Q: What are the target and the starting design?

A: The target is an adenylyltransferase/cytidyltransferase family protein from Burkholderiales.

Target sequence: MKLSDWSRLGLAELRPIGYTSGVFDFFHLGHAHYLSVCKSYCTTLVVGVDVDELVTARKGTGKPVDSFPVRVESVCRHGAADFVIEMSLSNDEILQKLRPEIYFIPDNRSLSVERLDLLRHLSIELVVVPYTHGISSTLLTGVGRLP

Starting minibinder: SKAREEAIKFLEQKAENLYKEMEKLDKLYFAVHDNAEEFSKEELKEMRDYFLKTIKEISEEEWIALRALRKLKS

Co-folded model of the target and the binder:
Amino acid sequence: MKLSDWSRLGLAELRPIGYTSGVFDFFHLGHAHYLSVCKSYCTTLVVGVDVDELVTARKGTGKPVDSFPVRVESVCRHGAADFVIEMSLSNDEILQKLRPEIYFIPDNRSLSVERLDLLRHLSIELVVVPYTHGISSTLLTGVGRLP
Amino acid sequence: SKAREEAIKFLEQKAENLYKEMEKLDKLYFAVHDNAEEFSKEELKEMRDYFLKTIKEISEEEWIALRALRKLKS
């Protein structure tokens, strides 16, 4: 979704709009359940997918396992995301421009005071979704999956 | 009401069962990938296509049930 098209998301029939972002590398059960829970809260779910460079900077050489187009395809094939966007903007910039009713994060993440203040200022509800740690993409690519 | 309570219990059980089905699928998917050298490239593609199709079908039922639950419990 291009940034210039975001103003068209102001239609009342699209609301409530939910937003979440992530890597979605090596798509698995945890990603699927997370997106399903998000979708259950909203009419329109917007999902941001991190670009390869951002993932490599945070997780190191060899990550992501799946390229950006593959990760986007996996999110699209799940079906919960009504729109998928490339994370060329920060989450704060997206929250400001998109103005969703709901922002979703997994329960293994905390937010800065600055982001919490932004959510309050924009009247965006924060929903924390339980995350199942045994199904992360990092665990799927590790050798320690033995019983 | 009794009917509302019965609907909520049915949907809670449905959502739990769908999650358990996804867990079983996930365990199979991990086992295949942890032992990928035992499979041809074509077999791995078939397992990935099966996983993605099946997880989509279960996930759609899951979010529909969760949404109905949320509305009934409002």
């Amino acid at each position: 979704m291009k940034l210039s098209d975001w103003s068209r998301l102001g239609l009342a029939e699209l609301r409530p709009i939910g937003y979440t972002s992530g890597v979605f590398d090596f798509f698995h059960l945890g990603h699927a359940h997370y997106l399903s829970v998000c979708k259950s809260y909203c009419t329109t779910l917007v999902v941001g997918v991190d670009v390869d460079e951002l993932v490599t900077a945070r997780k190191g050489t060899g990550k992501p396992v799946d390229s950006f187009p593959v990760r986007v395809e996996s999110v699209c094939r799940h079906g919960a995301a009504d729109f998928v966007i490339e994370m060329s903007l920060s989450n704060d910039e997206i929250l400001q421009k998109l103005r969703p009713e709901i922002y979703f994060i997994p329960d293994n993440r905390s937010l800065s005071v600055e982001r919490l203040d932004l959510l309050r200022h924009l009247s965006i509800e924060l929903v924390v979704v339980p995350y199942t740690h045994g199904i992360s993409s990092t665990l799927l690519t590790g050798v320690g999956r033995l019983p | 009401s009794k009917a509302r309570e019965e609907a909520i219990k049915f949907l809670e059980q449905k959502a739990e069962n769908l999650y358990k089905e996804m867990e079983k699928l996930d365990k199979l998917y991990f086992a295949v990938h942890d032992n990928a050298e035992e499979f041809s490239k074509e077999e791995l593609k078939e397992m990935r296509d099966y996983f993605l199709k099946t997880i989509k079908e279960i996930s759609e039922e899951e979010w529909i049930a969760l949404r109905a639950l949320r509305k009934l419990k409002s």

All structures and binding effects described here are computed, not measured.

Q: What does E62N, in the binder's second helix, do?

A: It is predicted to impair binding. Glu62 hydrogen-bonds to the target's His33 and Ser36, whereas the shorter, neutral asparagine only grazes them. The backbone of the binder's Ser59 also loses its bond to Ser36. New contacts elsewhere apparently do not compensate, so the starting design remains the current lead.

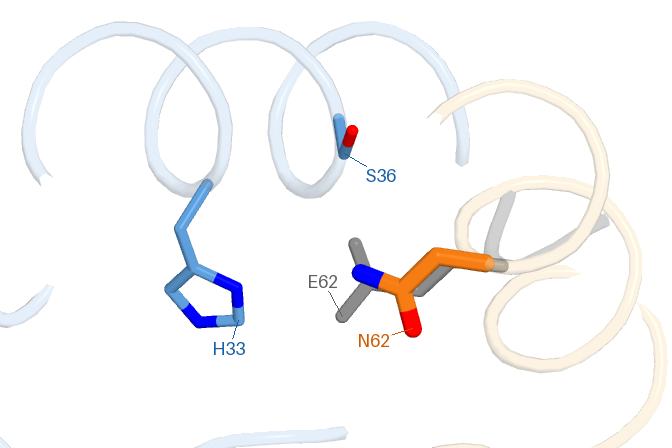
E62N beside the target's His33 and Ser36, with the old side chain gray, the new one orange and target residues blue. Here and below, any dashes link polar atoms that lie close in one sampled model; the discussion ignores those that don't recur across predictions.

Q: How about Y19S with F30I, both in the first helix?

A: This variant ranks far worse. In the starting design, Tyr19 rests against the target's His33 and Phe30 against its Leu140. With both rings gone, no reliable binding pose emerges. Lost aromatic surface is a plausible cause, but the blame cannot be divided between the mutations.

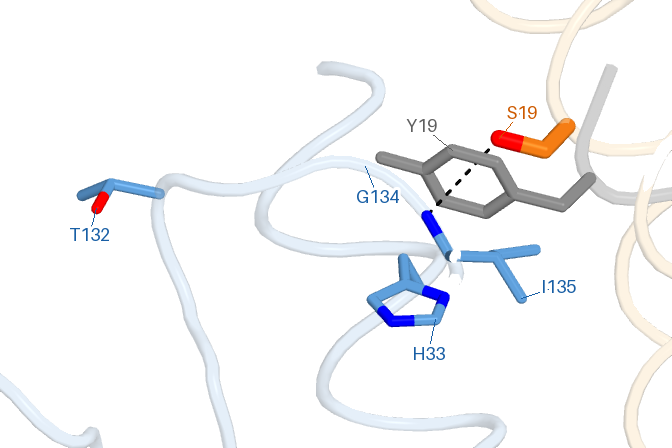
Y19S with the target's His33, Thr132, Gly134 and Ile135.

Q: And L66T, in the second helix?

A: It is expected to reduce affinity sharply. Leu66 makes a hydrophobic contact with the target's Val37, while threonine lies against Ser40 instead. Threonine is shorter, more polar and less suited to helices, so it probably leaves the valine poorly covered.

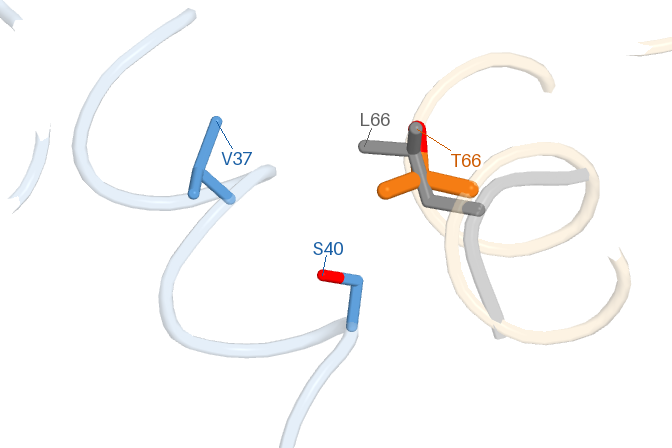
L66T with the target's Val37 and Ser40.

Q: What happens with D26L and D49Y together?

A: The variant is far inferior by the score. The binder's Asp26, in the first helix, hydrogen-bonds to the backbone of the target's Leu29, and Asp49, in the second, forms a salt bridge with its Arg77. Leucine's side chain cannot hydrogen-bond, tyrosine lacks the charge, and the variant has no dependable pose. Either loss, or both, could be responsible.

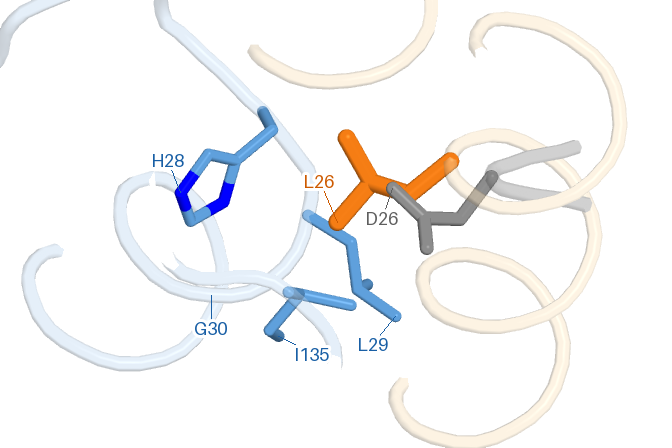
D26L, laid onto the earlier design's pose, with the target's His28, Leu29, Gly30 and Ile135.

Q: What about F51Y with K56R, both in the second helix?

A: The pair is predicted to improve binding and becomes the current lead. Phe51 sat against the target's His28, while tyrosine, with its added hydroxyl, lightly brushes Phe27, His28 and Leu29. Arg56 keeps the positive charge and lies on the target's His78, as lysine did. These contacts do not explain the gain, and this variant alone cannot credit either mutation.

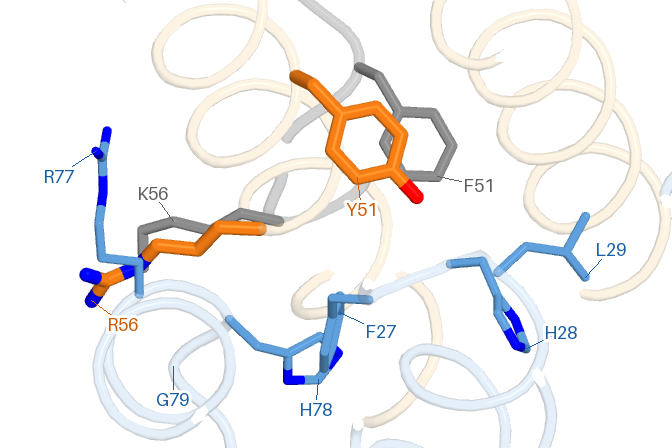
F51Y and K56R with the target's Phe27, His28, Leu29, Arg77 and His78.

Q: How do E62D and R67Q fare in that same helix?

A: Together they rank worse than the current lead. Asp62 keeps glutamate's charge and its hydrogen bond to the target's His33, but loses the one to Ser36. Gln67 still touches the target's Ser40, without arginine's bonds to the backbone of Lys39 and Cys42. Removing a positive charge near Lys39 might have helped, but the shorter reach of one or both side chains seems to matter more.

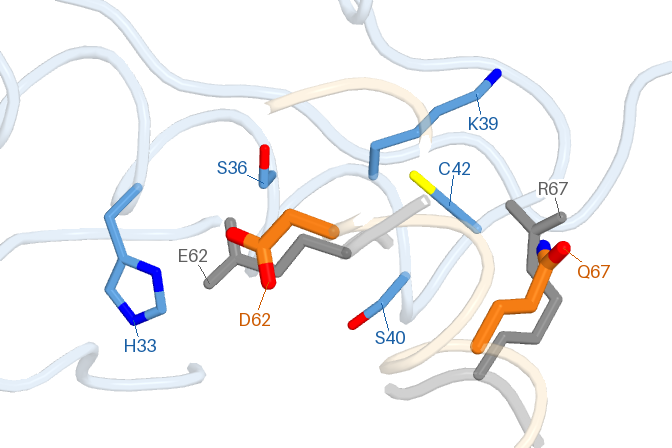
E62D and R67Q with the target's His33, Ser36, Lys39, Ser40 and Cys42.

Q: What is the effect of Y29R, in the first helix?

A: It is expected to enhance affinity, and the current lead now carries it alongside F51Y and K56R. The binder's Tyr29 only skimmed the target's Phe26 and Phe27, whereas arginine settles against Phe26. A long, flexible side chain with a flat, positively charged tip suits an aromatic ring, which may explain the gain.

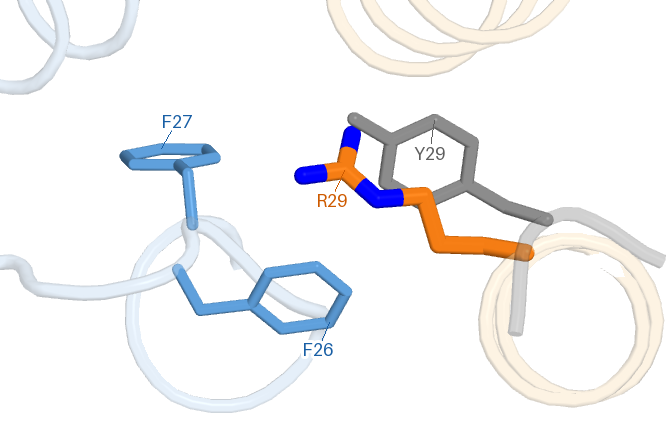
Y29R with the target's Phe26 and Phe27.

Q: And K73R, at the binder's C-terminal end?

A: Predicted binding is about the same. Lys73 has no lasting contact with the target, while arginine lies against the target's Leu140 and hydrogen-bonds to its backbone. A contact at a potentially mobile chain end may be worth little. The mutation is not kept.

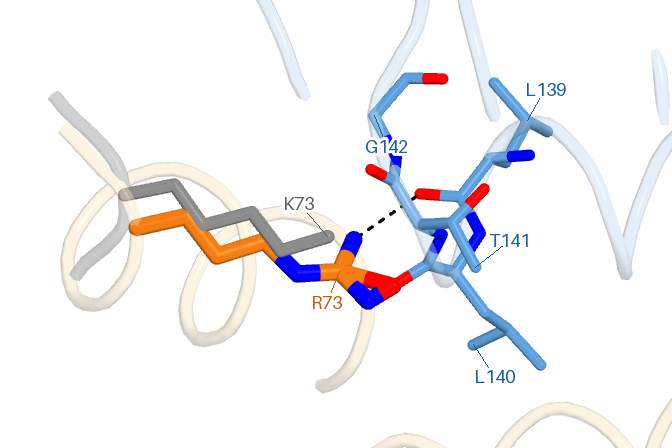
K73R with the target's Leu139, Leu140, Thr141 and Gly142.

Q: What comes of K53L with I55S, in the second helix?

A: The variant ranks far worse. The binder's Lys53 was only marginally in touch with the target's Arg77, but Ile55 sat on its Ala32, and neither replacement holds a contact. The binder's Tyr19, Arg29 and Arg48 lose interactions too. Putting a small polar serine at a hydrophobic contact is the likelier cause, though it is not tested alone.

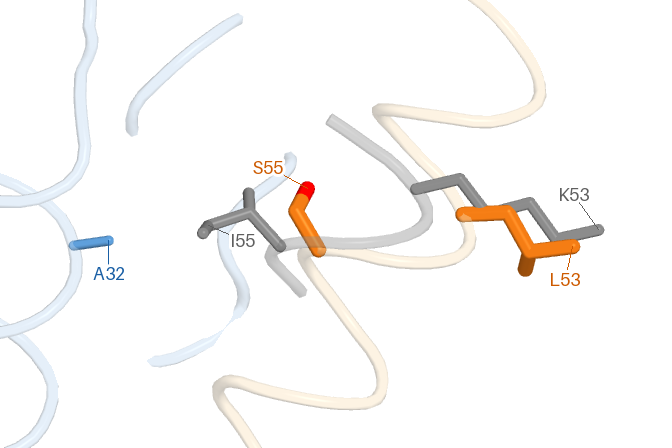
K53L and I55S with the target's Ala32.

Q: What if Y51F restores the original phenylalanine?

A: That is predicted to impair binding severely. In the current lead, Tyr51 leans on the target's Phe27, and phenylalanine does not hold that contact. The binder's Arg29 also leaves Phe26, and Arg48 loses its salt bridge to the target's Glu73 and its hydrogen bond to Ser74. The hydroxyl therefore seems important in this design, although no hydrogen bond from it appears to explain why.

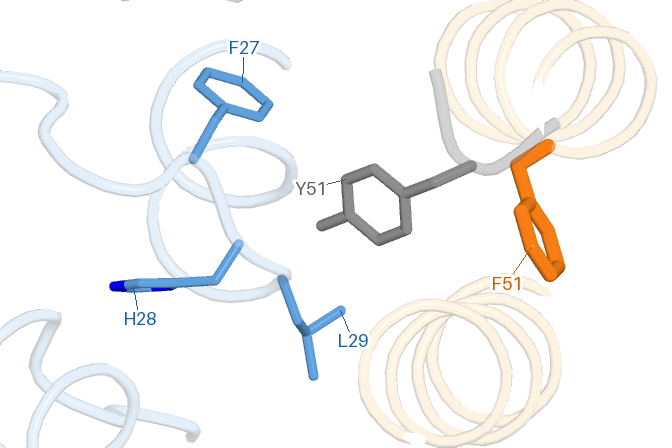
Y51F with the target's Phe27, His28 and Leu29.

Q: And if R56K restores the original lysine?

A: The ranking hardly moves, and arginine stays. Arg56 lies across the target's Arg77 and His78, while lysine retains just His78. Either long, basic side chain seems adequate, which suggests that F51Y supplied most of the earlier pair's gain.

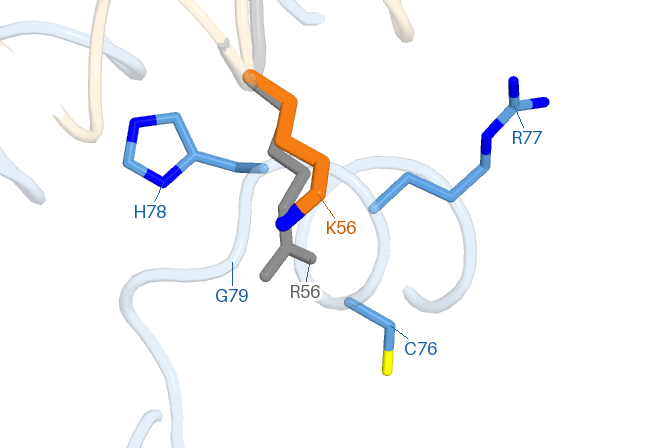
R56K with the target's Cys76, Arg77, His78 and Gly79.

Q: How does F30K, in the first helix, compare?

A: It is inferior by the score. In the current lead, Phe30 nestles against the rings of the target's Phe26 and His28, while lysine finds no stable partner. The binder's Tyr19 also loses its hydrogen bond to the backbone of the target's His133. A flexible, charged chain is probably a poor substitute for a ring here.

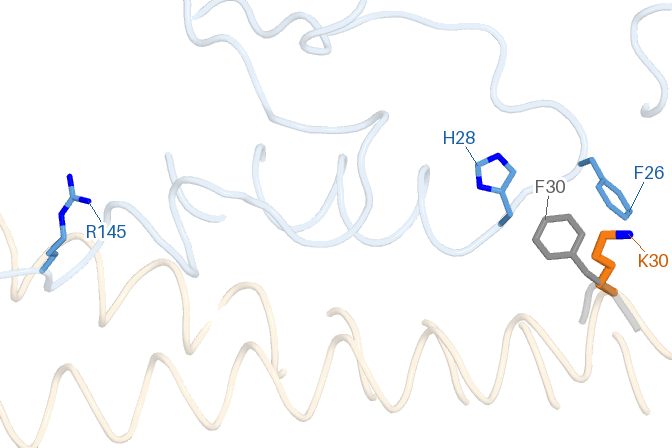
F30K with the target's Phe26, His28 and Arg145.

Q: What about K73R again, with L28F in the first helix?

A: Expected affinity is essentially unchanged, and neither mutation is kept. Neither binder position holds a contact with the target, before or after. Arg73 does not repeat its earlier interaction with the target's Leu140, which casts doubt on that contact.

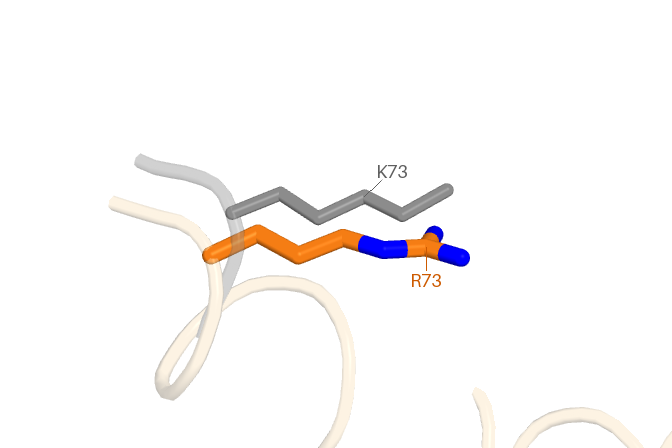
K73R, with no target residue close enough to be drawn.

Q: What does R56L do?

A: It is expected to reduce affinity greatly. Leucine still touches the target's Arg77 but not His78, which both arginine and lysine reach. The binder's Tyr19 and Arg48 also lose their hydrogen bonds to the target's His133 and Ser74. The position apparently needs length, positive charge or both.

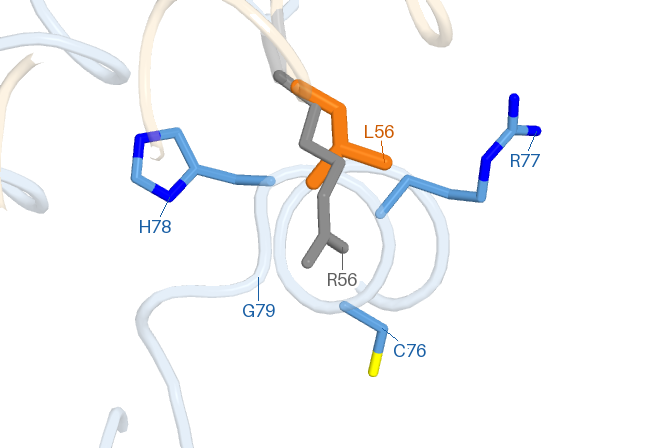
R56L with the target's Cys76, Arg77, His78 and Gly79.

Q: And R29V?

A: It ranks worse. Valine gives up arginine's contact with the target's Phe26, probably because it is too short. The binder's Arg48 also shifts, trading its salt bridge with the target's Glu73 for a hydrogen bond to the backbone of Phe27. Since the bulkier tyrosine also trails arginine, size alone is unlikely to be enough.

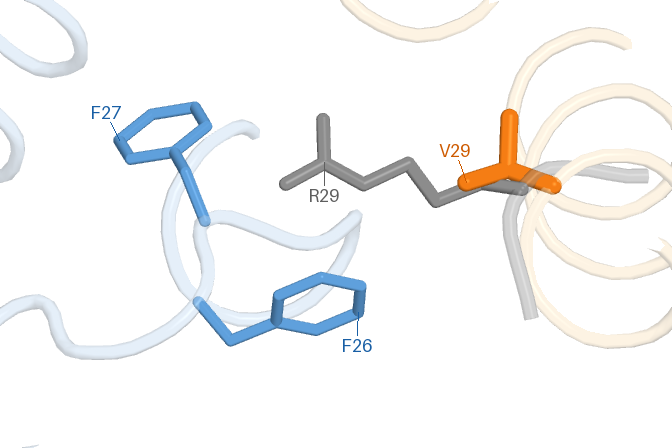
R29V with the target's Phe26 and Phe27.

Q: How does D49E turn out?

A: It is about level by the score, so aspartate stays. Glutamate preserves the salt bridge with the target's Arg77, although it brings its negative charge near the target's Glu73. A few contacts elsewhere drop away at no evident cost. Either acid seems to serve.

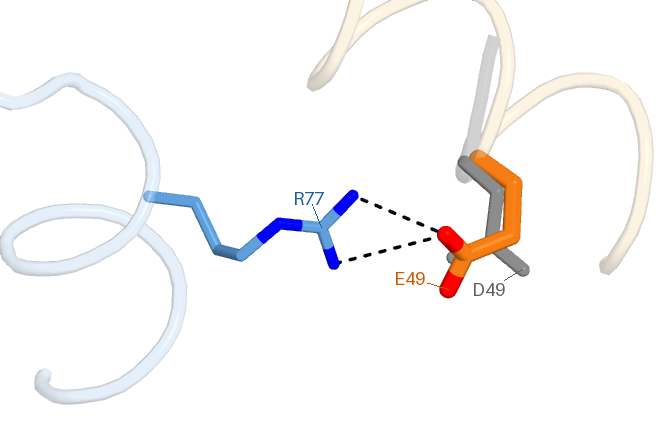
D49E with the target's Arg77.

Q: What happens with F30M?

A: The mutation is predicted to impair binding. Methionine keeps phenylalanine's contact with the target's Phe26 but loses His28, and the binder's Tyr19 again lets go of the target's His133 backbone. Being hydrophobic appears insufficient, perhaps because a broad, flat ring is needed to span both partners.

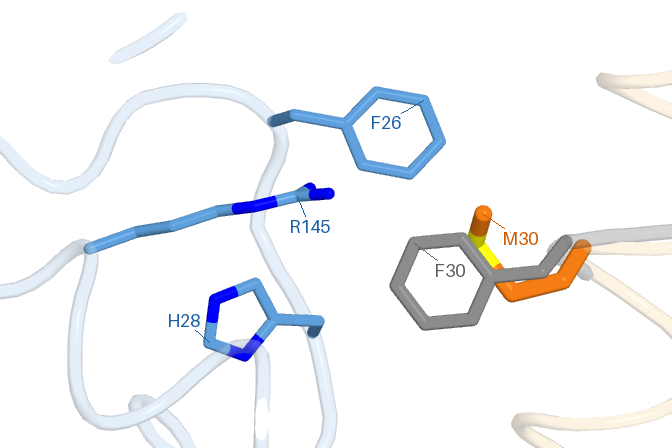
F30M with the target's Phe26, His28 and Arg145.

Q: And F30L combined with E62Q?

A: This variant ranks worse than the current lead. Leu30 holds neither of phenylalanine's contacts, with the target's Phe26 and His28. Gln62 has glutamate's length without its charge, and bonds to the target's His33 but no longer to Ser36. Both losses echo earlier variants, but their shares cannot be separated.

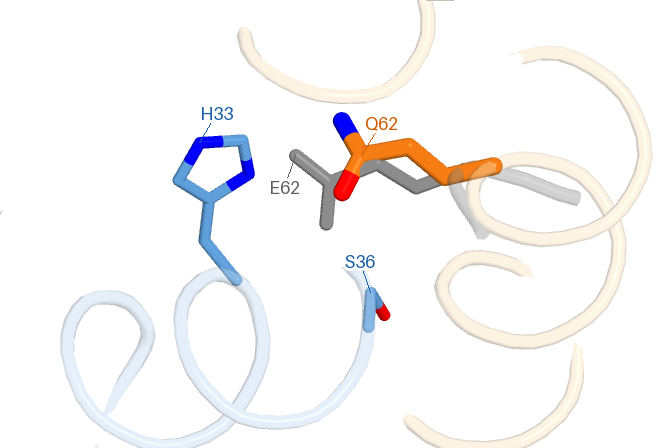
E62Q with the target's His33 and Ser36.

Q: What does Y51D do?

A: It is expected to reduce affinity. Aspartate lacks tyrosine's ring and loses the contact with the target's Phe27, while the binder's Ile55 slips off Ala32. A short, charged group probably suits this aromatic neighbor poorly. Yet phenylalanine costs even more here, a difference the contacts do not fully explain.

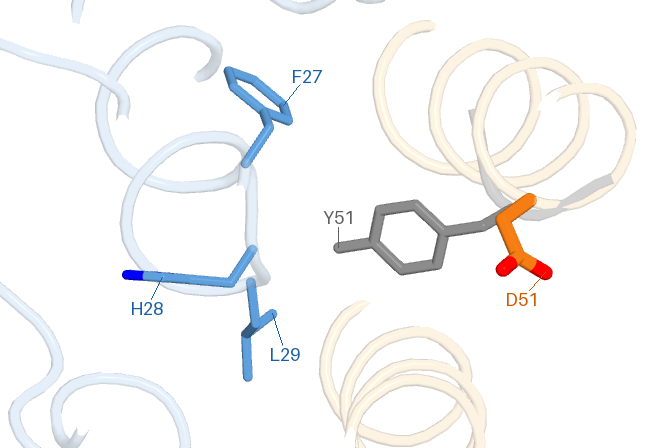
Y51D with the target's Phe27, His28 and Leu29.

Q: Which design is best overall?

A: It is the one carrying Y29R, F51Y and K56R. It ranks far better than the start and its modelled interface is confident, though whether it really binds is unknown.

Final sequence: SKAREEAIKFLEQKAENLYKEMEKLDKLRFAVHDNAEEFSKEELKEMRDYYLKTIREISEEEWIALRALRKLKS

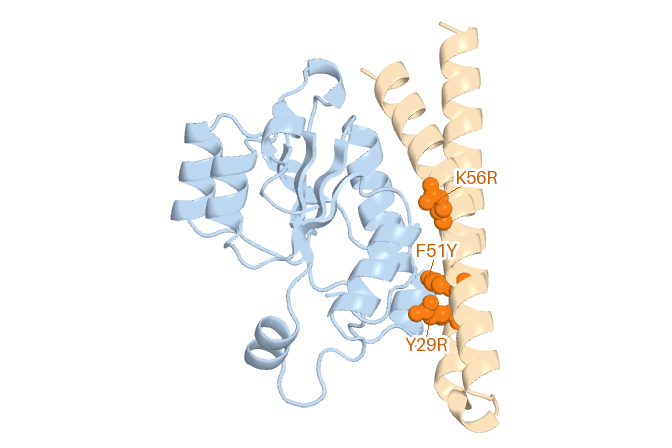
The final complex, with the target pale blue, the binder pale orange and side chains that differ from the start as orange spheres.

Q: What does this target want from a binder?

A: The predictions favor close coverage of the target's Phe26, Phe27 and His28 loop, using binder Arg29, Phe30 and, specifically, tyrosine at 51. They also favor leucine at 66 against the target's Val37, a long basic residue at 56 against His78, and glutamate at 62, bonding to both His33 and Ser36. Either acid at 49 can pair with the target's Arg77.

The evidence is less direct for binder Tyr19 near the target's His33 and His133, Asp26 at its Leu29 backbone, Ile55 on Ala32, and Arg67 at the Lys39 and Cys42 backbone. Each changes only in a pair, but those pairs all rank worse, so keeping them is prudent. The binder's Arg48, Ser59, Trp63 and Arg70 also make modelled contacts but are never mutated.

The predictions argue against replacing the ring at binder position 30, removing the hydroxyl at 51, or shortening the side chains at 29, 56, 62 and 66. The substitutions tried at 28 and 73 make little difference, so the favored design depends on well-matched side chains along the contact face of both helices.